# Point mutations in a helical minibinder against a TIGR04076 family protein

## Sequences and binding site

The target was a TIGR04076 family protein from Candidatus Bathyarchaeota archaeon, and the binder was a 70-residue minibinder with two helices joined by a loop.

Target sequence: MPEALSAYSSMQRIFYSKAVKEQRLKEFEGMVDLKSCKLVGKVVKVQGECVAGHYVGEEFDFTLFSEDRDKIHRTPQVCGFLYNVLFPYVVTLQFGGSFPWEKDKNKFTAGCPDNYKVIVEIRRVEE

Starting binder sequence: SRRELLEEAFEIYEELLELLRRLMELQREIARRGRSGASFEEVEEQQELIRAMIRLIAELWRLIRRVRRQ

Predicted structure:
């Protein structure tokens, strides 16, 4: 049983990996060719008390890189615990990536590490 | 060539996505513990993942700028 399932999974993974890789490469190339984008964050939900005082509708500029600079932009003023969780996703969006669980490929939604009390939506916006 | 630079950048991007997946799994485990918080080992693993991501991000941005110049 494990051997048969393993062989079948290996064959399927190899096939999906190649097809998925080609699709991801095309998406990546398209995002590289865009040249610039801004990242706008918005608090969309607060469930419980946030010790940092975040509130629904609060907006942030999460842009990390722009074509006219060779240095990273400074972080927006957000809770340090929240930013720590968001950082890898912010980077992914900045470089044109997307997330398979998001229907909108320009978007990412995540909760803060304090039991998901703050939910933030970050969107790629063309400049 | 532009294609070679693009493929190199894509490999780094794919590596970043894998580190992101690992970080998300770690963060979900920490969140499941609630008030117990992260263990020392989990804090160290999170920091190692973030450090690796910083190095890859710097390299990726440099390659993307080179691709754009082609």
């Amino acid at each position: 049983m494990p051997e048969a399932l393993s062989a079948y999974s290996s064959m399927q993974r190899i096939f999906y990996s190649k097809a998925v890789k080609e699709q991801r490469l095309k998406e990546f190339e398209g995002m590289v060719d865009l040249k610039s984008c801004k990242l706008v964050g918005k608090v969309v939900k607060v469930q419980g008390e946030c010790v940092a005082g975040h509130y629904v509708g609060e907006e942030f500029d999460f842009t990390l890189f722009s074509e006219d600079r060779d240095k990273i932009h400074r972080t927006p003023q957000v809770c340090g615990f929240l930013y720590n969780v968001l950082f890898p996703y912010v980077v992914t969006l900045q470089f044109g990536g997307s997330f398979p669980w998001e229907k909108d490929k320009n978007k990412f939604t995540a909760g803060c590490p304090d039991n998901y009390k703050v939910i933030v939506e970050i969107r790629r916006v063309e400049e | 060539s532009r294609r070679e630079l693009l493929e190199e950048a894509f490999e780094i991007y794919e590596e970043l996505l894998e580190l992101l997946r690992r970080l998300m799994e770690l963060q979900r485990e920490i969140a499941r513990r609630g008030r117990s918080g992260a263990s020392f080992e989990e804090v160290e693993e999170q920091q190692e993942l973030i450090r690796a991501m910083i190095r890859l991000i710097a390299e990726l941005w440099r390659l993307i700028r080179r691709v754009r110049r082609q």

The site on the target combined a greasy, largely aromatic surface with a charged rim. Phe28, Val32, Phe87, Pro88, Tyr89, Val91 and Phe95 supplied most of the former; Arg24, Glu29, Asp33 and Glu67 supplied much of the latter. In the starting design, binder helix 1 placed Leu6, Ala9, Phe10 and Tyr13 around target Phe28, while Arg2 formed salt bridges with target Glu29 and Asp33. Helix 2 set Ile57, Leu60 and Ile64 against target Phe95, and its Arg68 bonded to target Glu67 and to the backbone of Val32.

All structures were computed models, and whether each mutation helped or hurt binding was likewise a computed prediction that no experiment has checked. Each design was compared with the working design, meaning the best one so far.

## I50K

The first design replaced Ile50, on binder helix 2, with lysine. All told, the I50K variant was predicted to bind the target more strongly, and it became the working design. Both the old and the new side chain made only marginal contact with target Asn84. Elsewhere, binder Trp61 gained target Glu67, while Ile57 lost Phe87 and Arg68 lost its packing on Glu67. A charged side chain may simply suit this polar edge better than a greasy one.

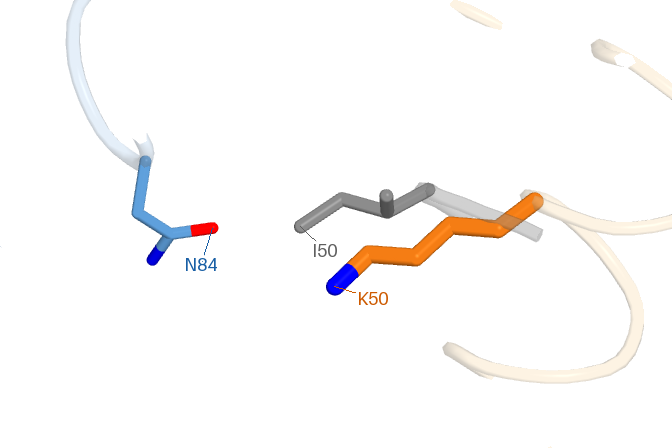
Close-up of I50K near target Asn84, with the old side chain gray, the new one orange and the target residue blue. The close-ups each come from a single predicted structure, whose polar contacts are dashed; the text counts only contacts that most of the models share.

## F10V

Phe10, on binder helix 1, was changed to valine. Taken on its own, F10V appeared to disfavor binding in the prediction, and the working design stayed as it was. Phe10 had packed against target Lys21, Arg24, Leu25 and Phe28. With valine, the model no longer settled on a reliable placement at the site. The likely cause is lost size and aromatic surface.

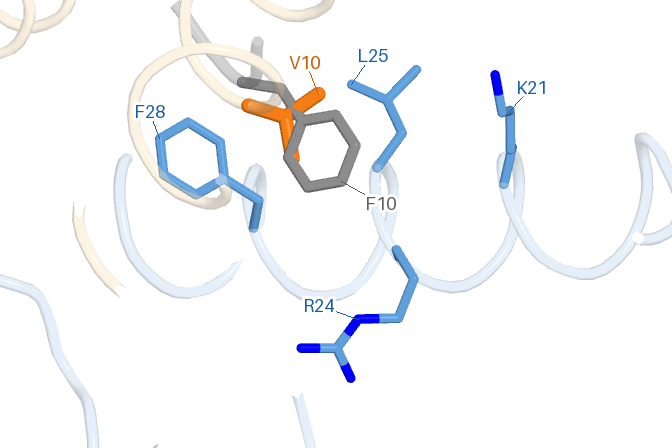
Close-up of F10V with target residues Lys21, Arg24, Leu25 and Phe28.

## L60F

This mutation put phenylalanine in place of Leu60, on binder helix 2. Carrying L60F, the binder was probably weaker than the working design, so the mutation was dropped. Leu60 had packed on target Phe95; Phe60 reached both Phe95 and Phe28, but the binder shifted. Ile64 then lost Phe95, and Val67 and Arg68 lost Val32, although Leu6 gained Val32. The bulkier ring probably disturbed neighbors that had already fitted well.

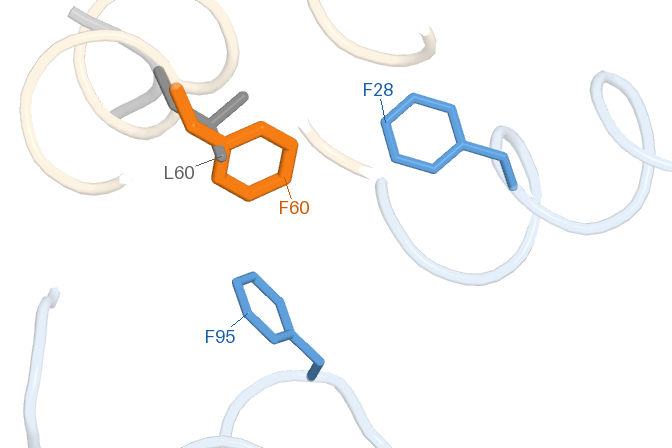
Close-up of L60F with target residues Phe28 and Phe95.

## E18V

Glu18, on binder helix 1, became valine. All told, the E18V variant was predicted to bind no differently, and the working design was retained. The glutamate had no steady target contact, whereas Val18 packed on target Gln12. Nearby, binder Glu14 gained contacts with target Tyr16, including a hydrogen bond, and Leu19 gained Tyr8. These additions brought no predicted benefit, perhaps because a greasy side chain gains little from a polar glutamine.

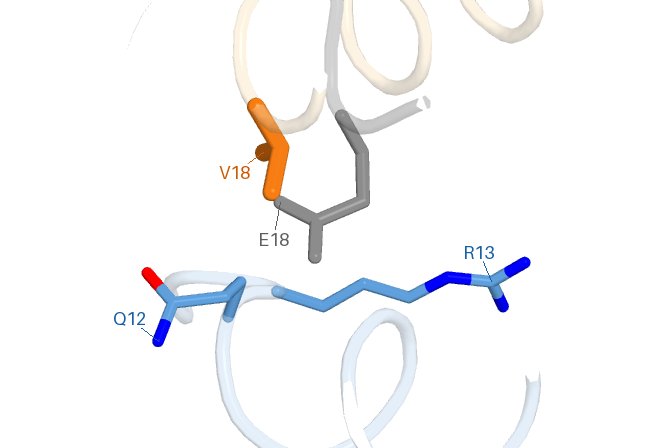
Close-up of E18V with target residues Gln12 and Arg13.

## L17Y

Next, Leu17 on binder helix 1 was replaced by tyrosine. Taken on its own, L17Y appeared to be neutral for predicted binding and was not carried forward. Leu17 had only grazed target Tyr8, Gln12, Arg24 and Thr92, while Tyr17 packed on Arg24. One firmer contact in place of several weak ones may have amounted to an even trade.

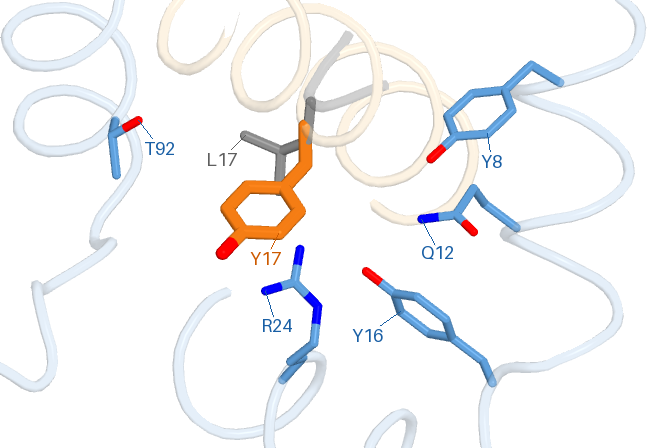
Close-up of L17Y with target residues Tyr8, Gln12, Tyr16, Arg24 and Thr92.

## R3K

Arg3, near the start of binder helix 1, was changed to lysine. Carrying R3K, the binder was probably no different from the working design, which remained in place. Arg3 had made slight contact with target Leu25, and Lys3 had no steady contact. Binder Trp61 also lost its packing on target Glu67. The swap kept the positive charge and gave up little direct contact, which fits the flat result.

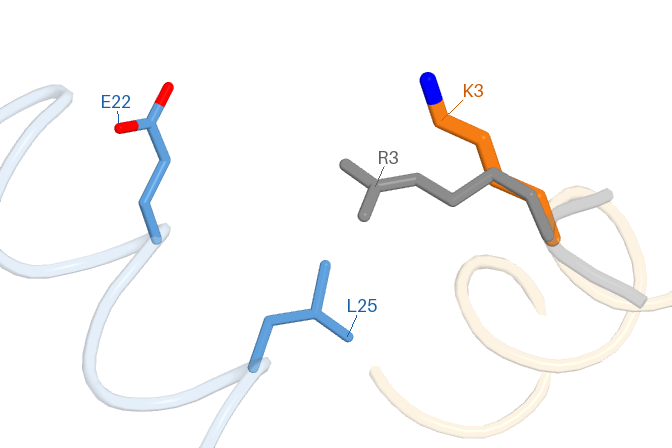
Close-up of R3K with target residues Glu22 and Leu25.

## E11R

This design reversed the charge at position 11 of binder helix 1, from glutamate to arginine. All told, the E11R variant was predicted to bind about as well as the working design, which did not change. Neither side chain held a steady target contact. Other binder residues traded contacts: Leu20 gained target Thr92 and Arg68 gained Glu67, while Met24 lost Pro88 and Trp61 lost Glu67. With no direct partner, the charge at this position probably mattered little.

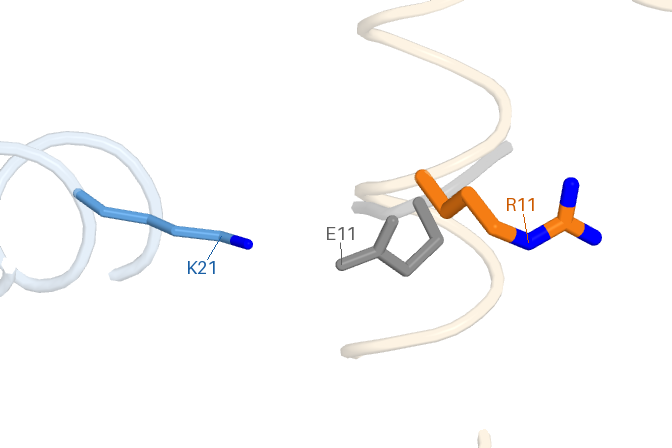
Close-up of E11R with target residue Lys21.

## R35L

Arg35, in the loop between the binder's helices, was replaced by leucine. Taken on its own, R35L appeared to favor binding by a large predicted margin, and it was added to the working design. Arg35 had no steady target contact; Leu35 packed on target Phe81. Binder Leu23 and Lys50 also gained Phe87, and Gln27 gained Pro88. In exchange, Ile57 and Ile64 lost Phe95, and Arg68 lost its packing on Val32. A greasy side chain probably suits the aromatic Phe81 better than a charged one.

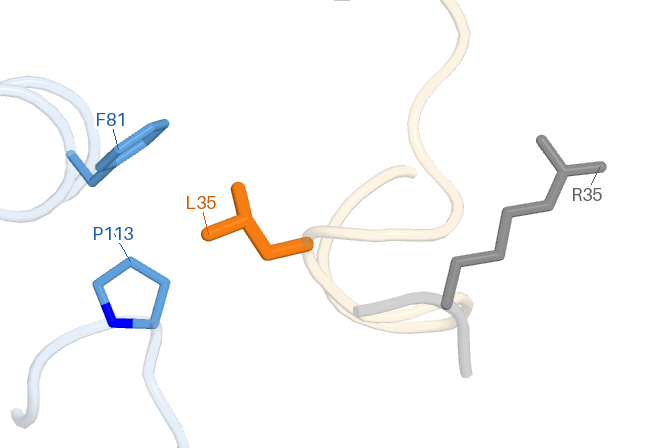
Close-up of R35L with target residues Phe81 and Pro113, the old binder laid onto the new pose.

## E25A

Glu25, on binder helix 1, was cut back to alanine. Carrying E25A, the binder was probably no different from the working design, and the mutation was set aside. Neither residue had a steady target contact, and no other contact changed. The side chain here probably faces away from anything that matters for binding.

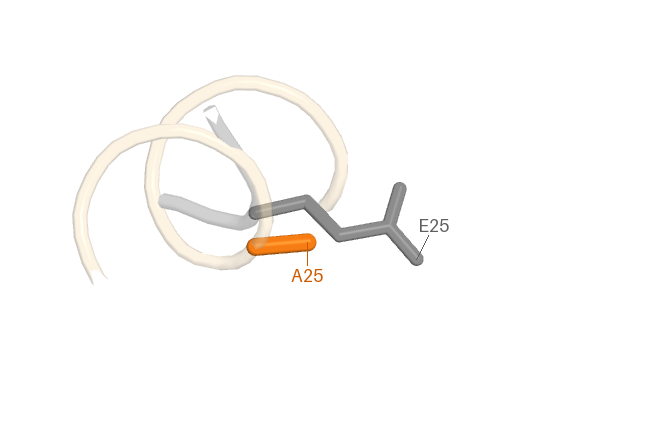
Close-up of E25A, where no target residue is close enough to be drawn.

## R68F

Here Arg68, on binder helix 2, was exchanged for phenylalanine. All told, the R68F variant was predicted to bind far more weakly, and Arg68 was kept. The arginine had formed a salt bridge with target Glu67 and hydrogen bonds to the backbone of Val32 and Leu34. Phe68 only brushed Val32, and the binder shifted, with Leu6 losing Leu25 and Phe28. Phenylalanine cannot replace a positive charge beside an acidic residue, which probably explains much of the loss.

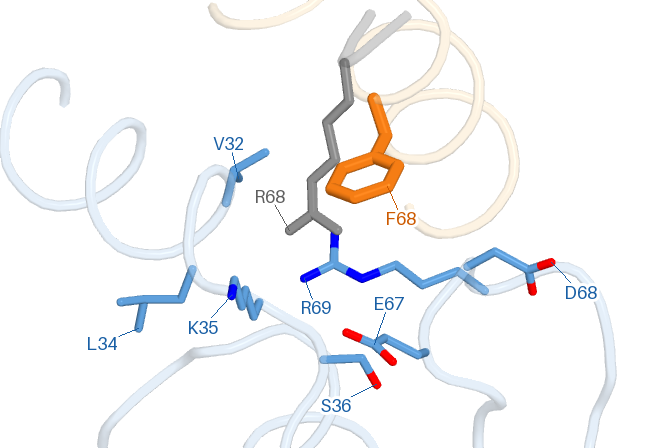
Close-up of R68F with target residues Val32, Leu34, Lys35, Ser36, Glu67, Asp68 and Arg69.

## I64L

Ile64, on binder helix 2, became leucine, a side chain of the same size but different branching. Taken on its own, I64L appeared to disfavor binding strongly in the prediction, and it was rejected. Ile64 had packed on target Val32; Leu64 packed on Val32, Phe28 and Phe95. Even so, the binder shifted, and Tyr13 lost Phe95, Leu23 lost Phe87 and Trp61 lost Glu67. The new local contacts do not explain so large a drop; the altered shape may have upset the wider fit.

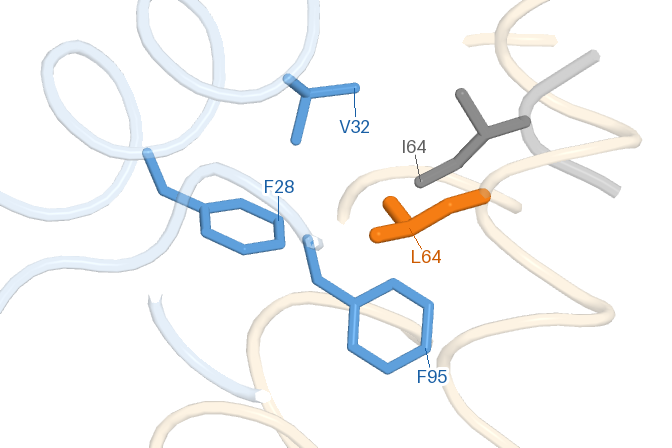
Close-up of I64L with target residues Phe28, Val32 and Phe95.

## L35F

The loop position was revisited, with Leu35 changed to phenylalanine. Carrying L35F, the binder was probably far weaker than the working design, so leucine stayed. Leu35 had packed on target Phe81, and Phe35 had no steady target contact. Binder Leu23 and Lys50 lost Phe87, and Gln27 lost Pro88, although Leu20 gained Val91 and Ile64 gained Phe95. The larger ring probably did not fit where leucine had.

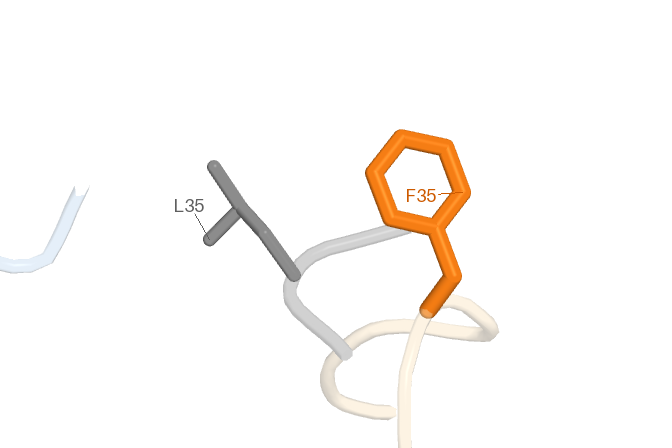
Close-up of L35F, the old binder laid onto the new pose, with no target residue close enough to be drawn.

## Q27N

Gln27, toward the end of binder helix 1, was shortened to asparagine. All told, the Q27N variant was predicted to bind more strongly, and it joined the working design. Gln27 had packed on target Pro88 and hydrogen-bonded to the backbone of Val85; Asn27 bonded to the backbone of Asn84 instead. Elsewhere, binder Leu20 gained Val91, Val43 gained Phe81 and Lys50 gained Tyr83. Leu23 lost Phe87, Met53 lost Val91 and Arg65 lost a salt bridge with Glu67. The shorter amide may fit better here, but such mixed changes do not settle the reason.

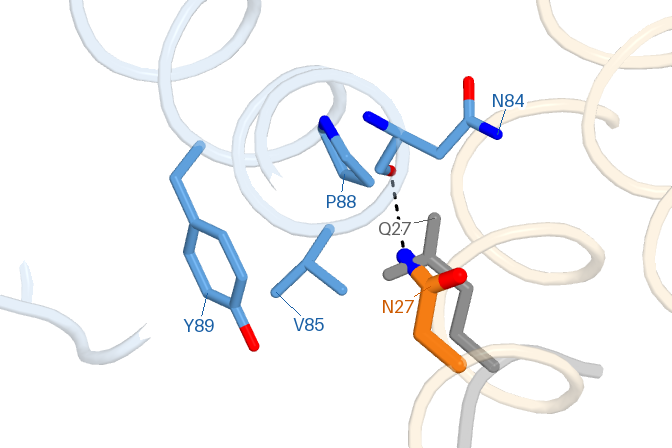
Close-up of Q27N with target residues Asn84, Val85, Pro88 and Tyr89.

## R65K

Arg65, on binder helix 2, was replaced by lysine. Taken on its own, R65K appeared to be neutral for predicted binding, and the working design kept its arginine. Both residues formed a salt bridge with target Asp70, but lysine lost the hydrogen bond to the backbone of Arg69. Binder Arg68 also lost a hydrogen bond to Ser36, while Ile54 gained Ile72. Keeping the positive charge was probably enough.

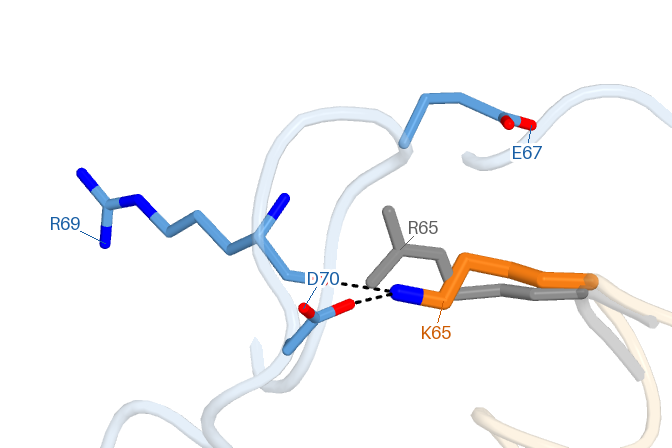
Close-up of R65K with target residues Glu67, Arg69 and Asp70.

## I54W

Ile54, on binder helix 2, was enlarged to tryptophan. Carrying I54W, the binder was probably weaker than the working design, and the mutation was not kept. Ile54 had packed on target Arg74 and Phe87. Trp54 touched both and added Leu64, Ile72 and Tyr83, yet binder Lys50 lost Tyr83, Ile57 exchanged Val91 for Phe87, and Arg65 lost its salt bridge with Asp70. The tryptophan was probably too bulky for its neighbors to keep their places.

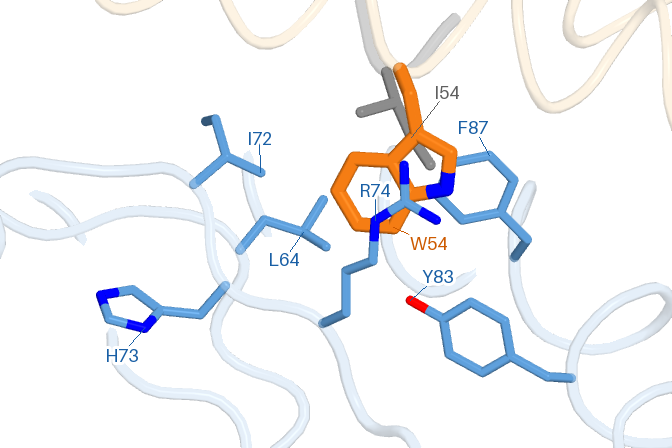
Close-up of I54W with target residues Leu64, Ile72, His73, Arg74, Tyr83 and Phe87.

## A31E

Ala31, near the end of binder helix 1, became glutamate. All told, the A31E variant was predicted to bind no differently, and it was not carried forward. Ala31 had no steady target contact, while Glu31 formed a hydrogen bond to target Tyr116. A single polar contact, probably exposed to water, may add little.

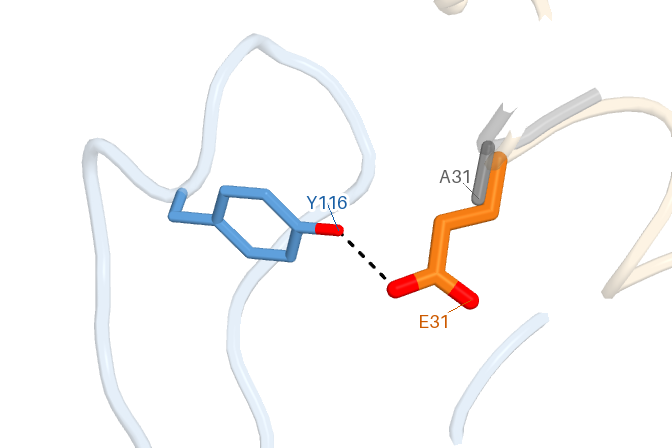
Close-up of A31E with target residue Tyr116.

## V67I

Val67, on binder helix 2, was extended to isoleucine. Taken on its own, V67I appeared to be neutral for predicted binding, and valine remained. Both side chains packed on target Val32. The two are similar in shape and greasiness, so a flat result is unsurprising.

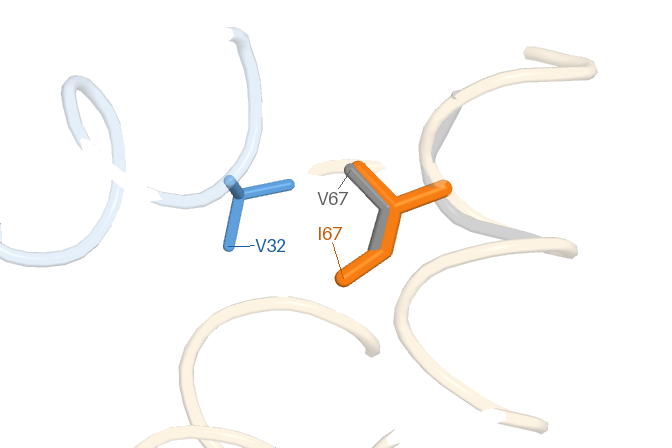
Close-up of V67I with target residue Val32.

## M24I

Met24, on binder helix 1, was changed to isoleucine. Carrying M24I, the binder was probably no different from the working design, which kept its methionine. Met24 had packed on target Pro88 and Tyr89; Ile24 held both and added Tyr8. Either greasy side chain probably serves this surface.

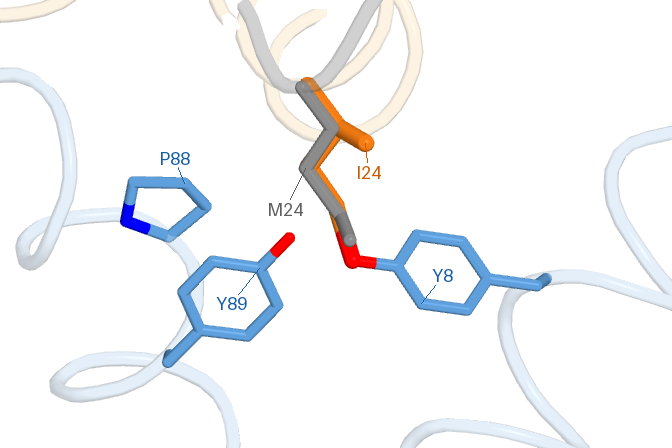
Close-up of M24I with target residues Tyr8, Pro88 and Tyr89.

## R3G

The last design returned to Arg3 and replaced it with glycine. All told, the R3G variant was predicted to bind about as well as the working design, and the arginine stayed. Arg3 had formed a salt bridge with target Glu22 and packed on Leu25, and Gly3 kept neither contact. That salt bridge probably contributes little, perhaps because it sits near the end of the helix.

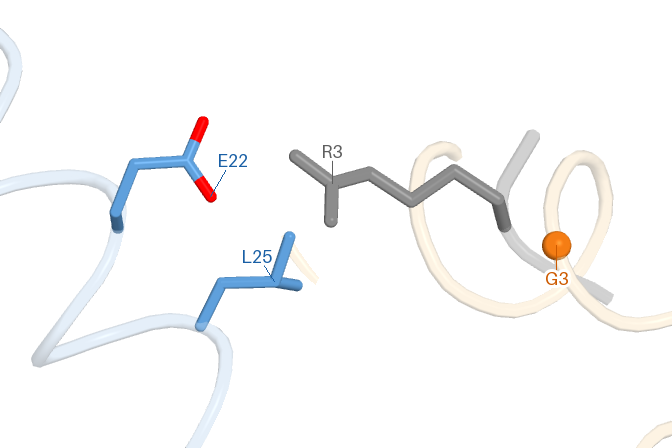
Close-up of R3G with target residues Glu22 and Leu25.

## The final design

The best design overall carried I50K, R35L and Q27N, and was predicted to bind far more strongly than the starting design.

Final binder sequence: SRRELLEEAFEIYEELLELLRRLMELNREIARRGLSGASFEEVEEQQELKRAMIRLIAELWRLIRRVRRQ

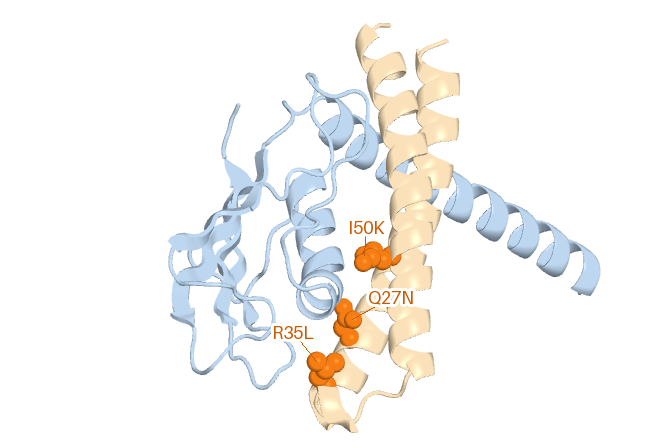
The whole final complex, with the target pale blue, the binder pale orange and the side chains that differ from the start shown as orange spheres.

## What this target wants from a binder

The predictions favor greasy side chains of the right size against the target's aromatic surface. On the binder, Phe10 should stay large and aromatic to cover target Arg24, Leu25 and Phe28, since valine was predicted to be worse. Leu60, Ile64 and Ile54 are best left alone: phenylalanine, leucine and tryptophan at these respective positions all gained local contacts yet scored as weaker binders. Adding contact is therefore no guarantee of a better fit.

Loop position 35 favors leucine, which reaches target Phe81 and Pro113 in the final model. Arginine and phenylalanine both fared far worse there. At position 27, asparagine was preferred to glutamine, though the contacts only partly show why. At position 50, lysine was preferred to isoleucine, and in the final model it reaches target Tyr83, Asn84 and Phe87.

Charge matters most at binder Arg68, which meets target Glu67 and the backbone of Val32 and Leu34; a greasy replacement is best avoided. Position 65 accepted lysine as well as arginine, both pairing with target Asp70. Other positions look more forgiving: 3, 11, 17, 18, 24, 25, 31 and 67 each tolerated the changes tried, which makes them poor places to look for large gains but possible places to adjust other properties of the binder.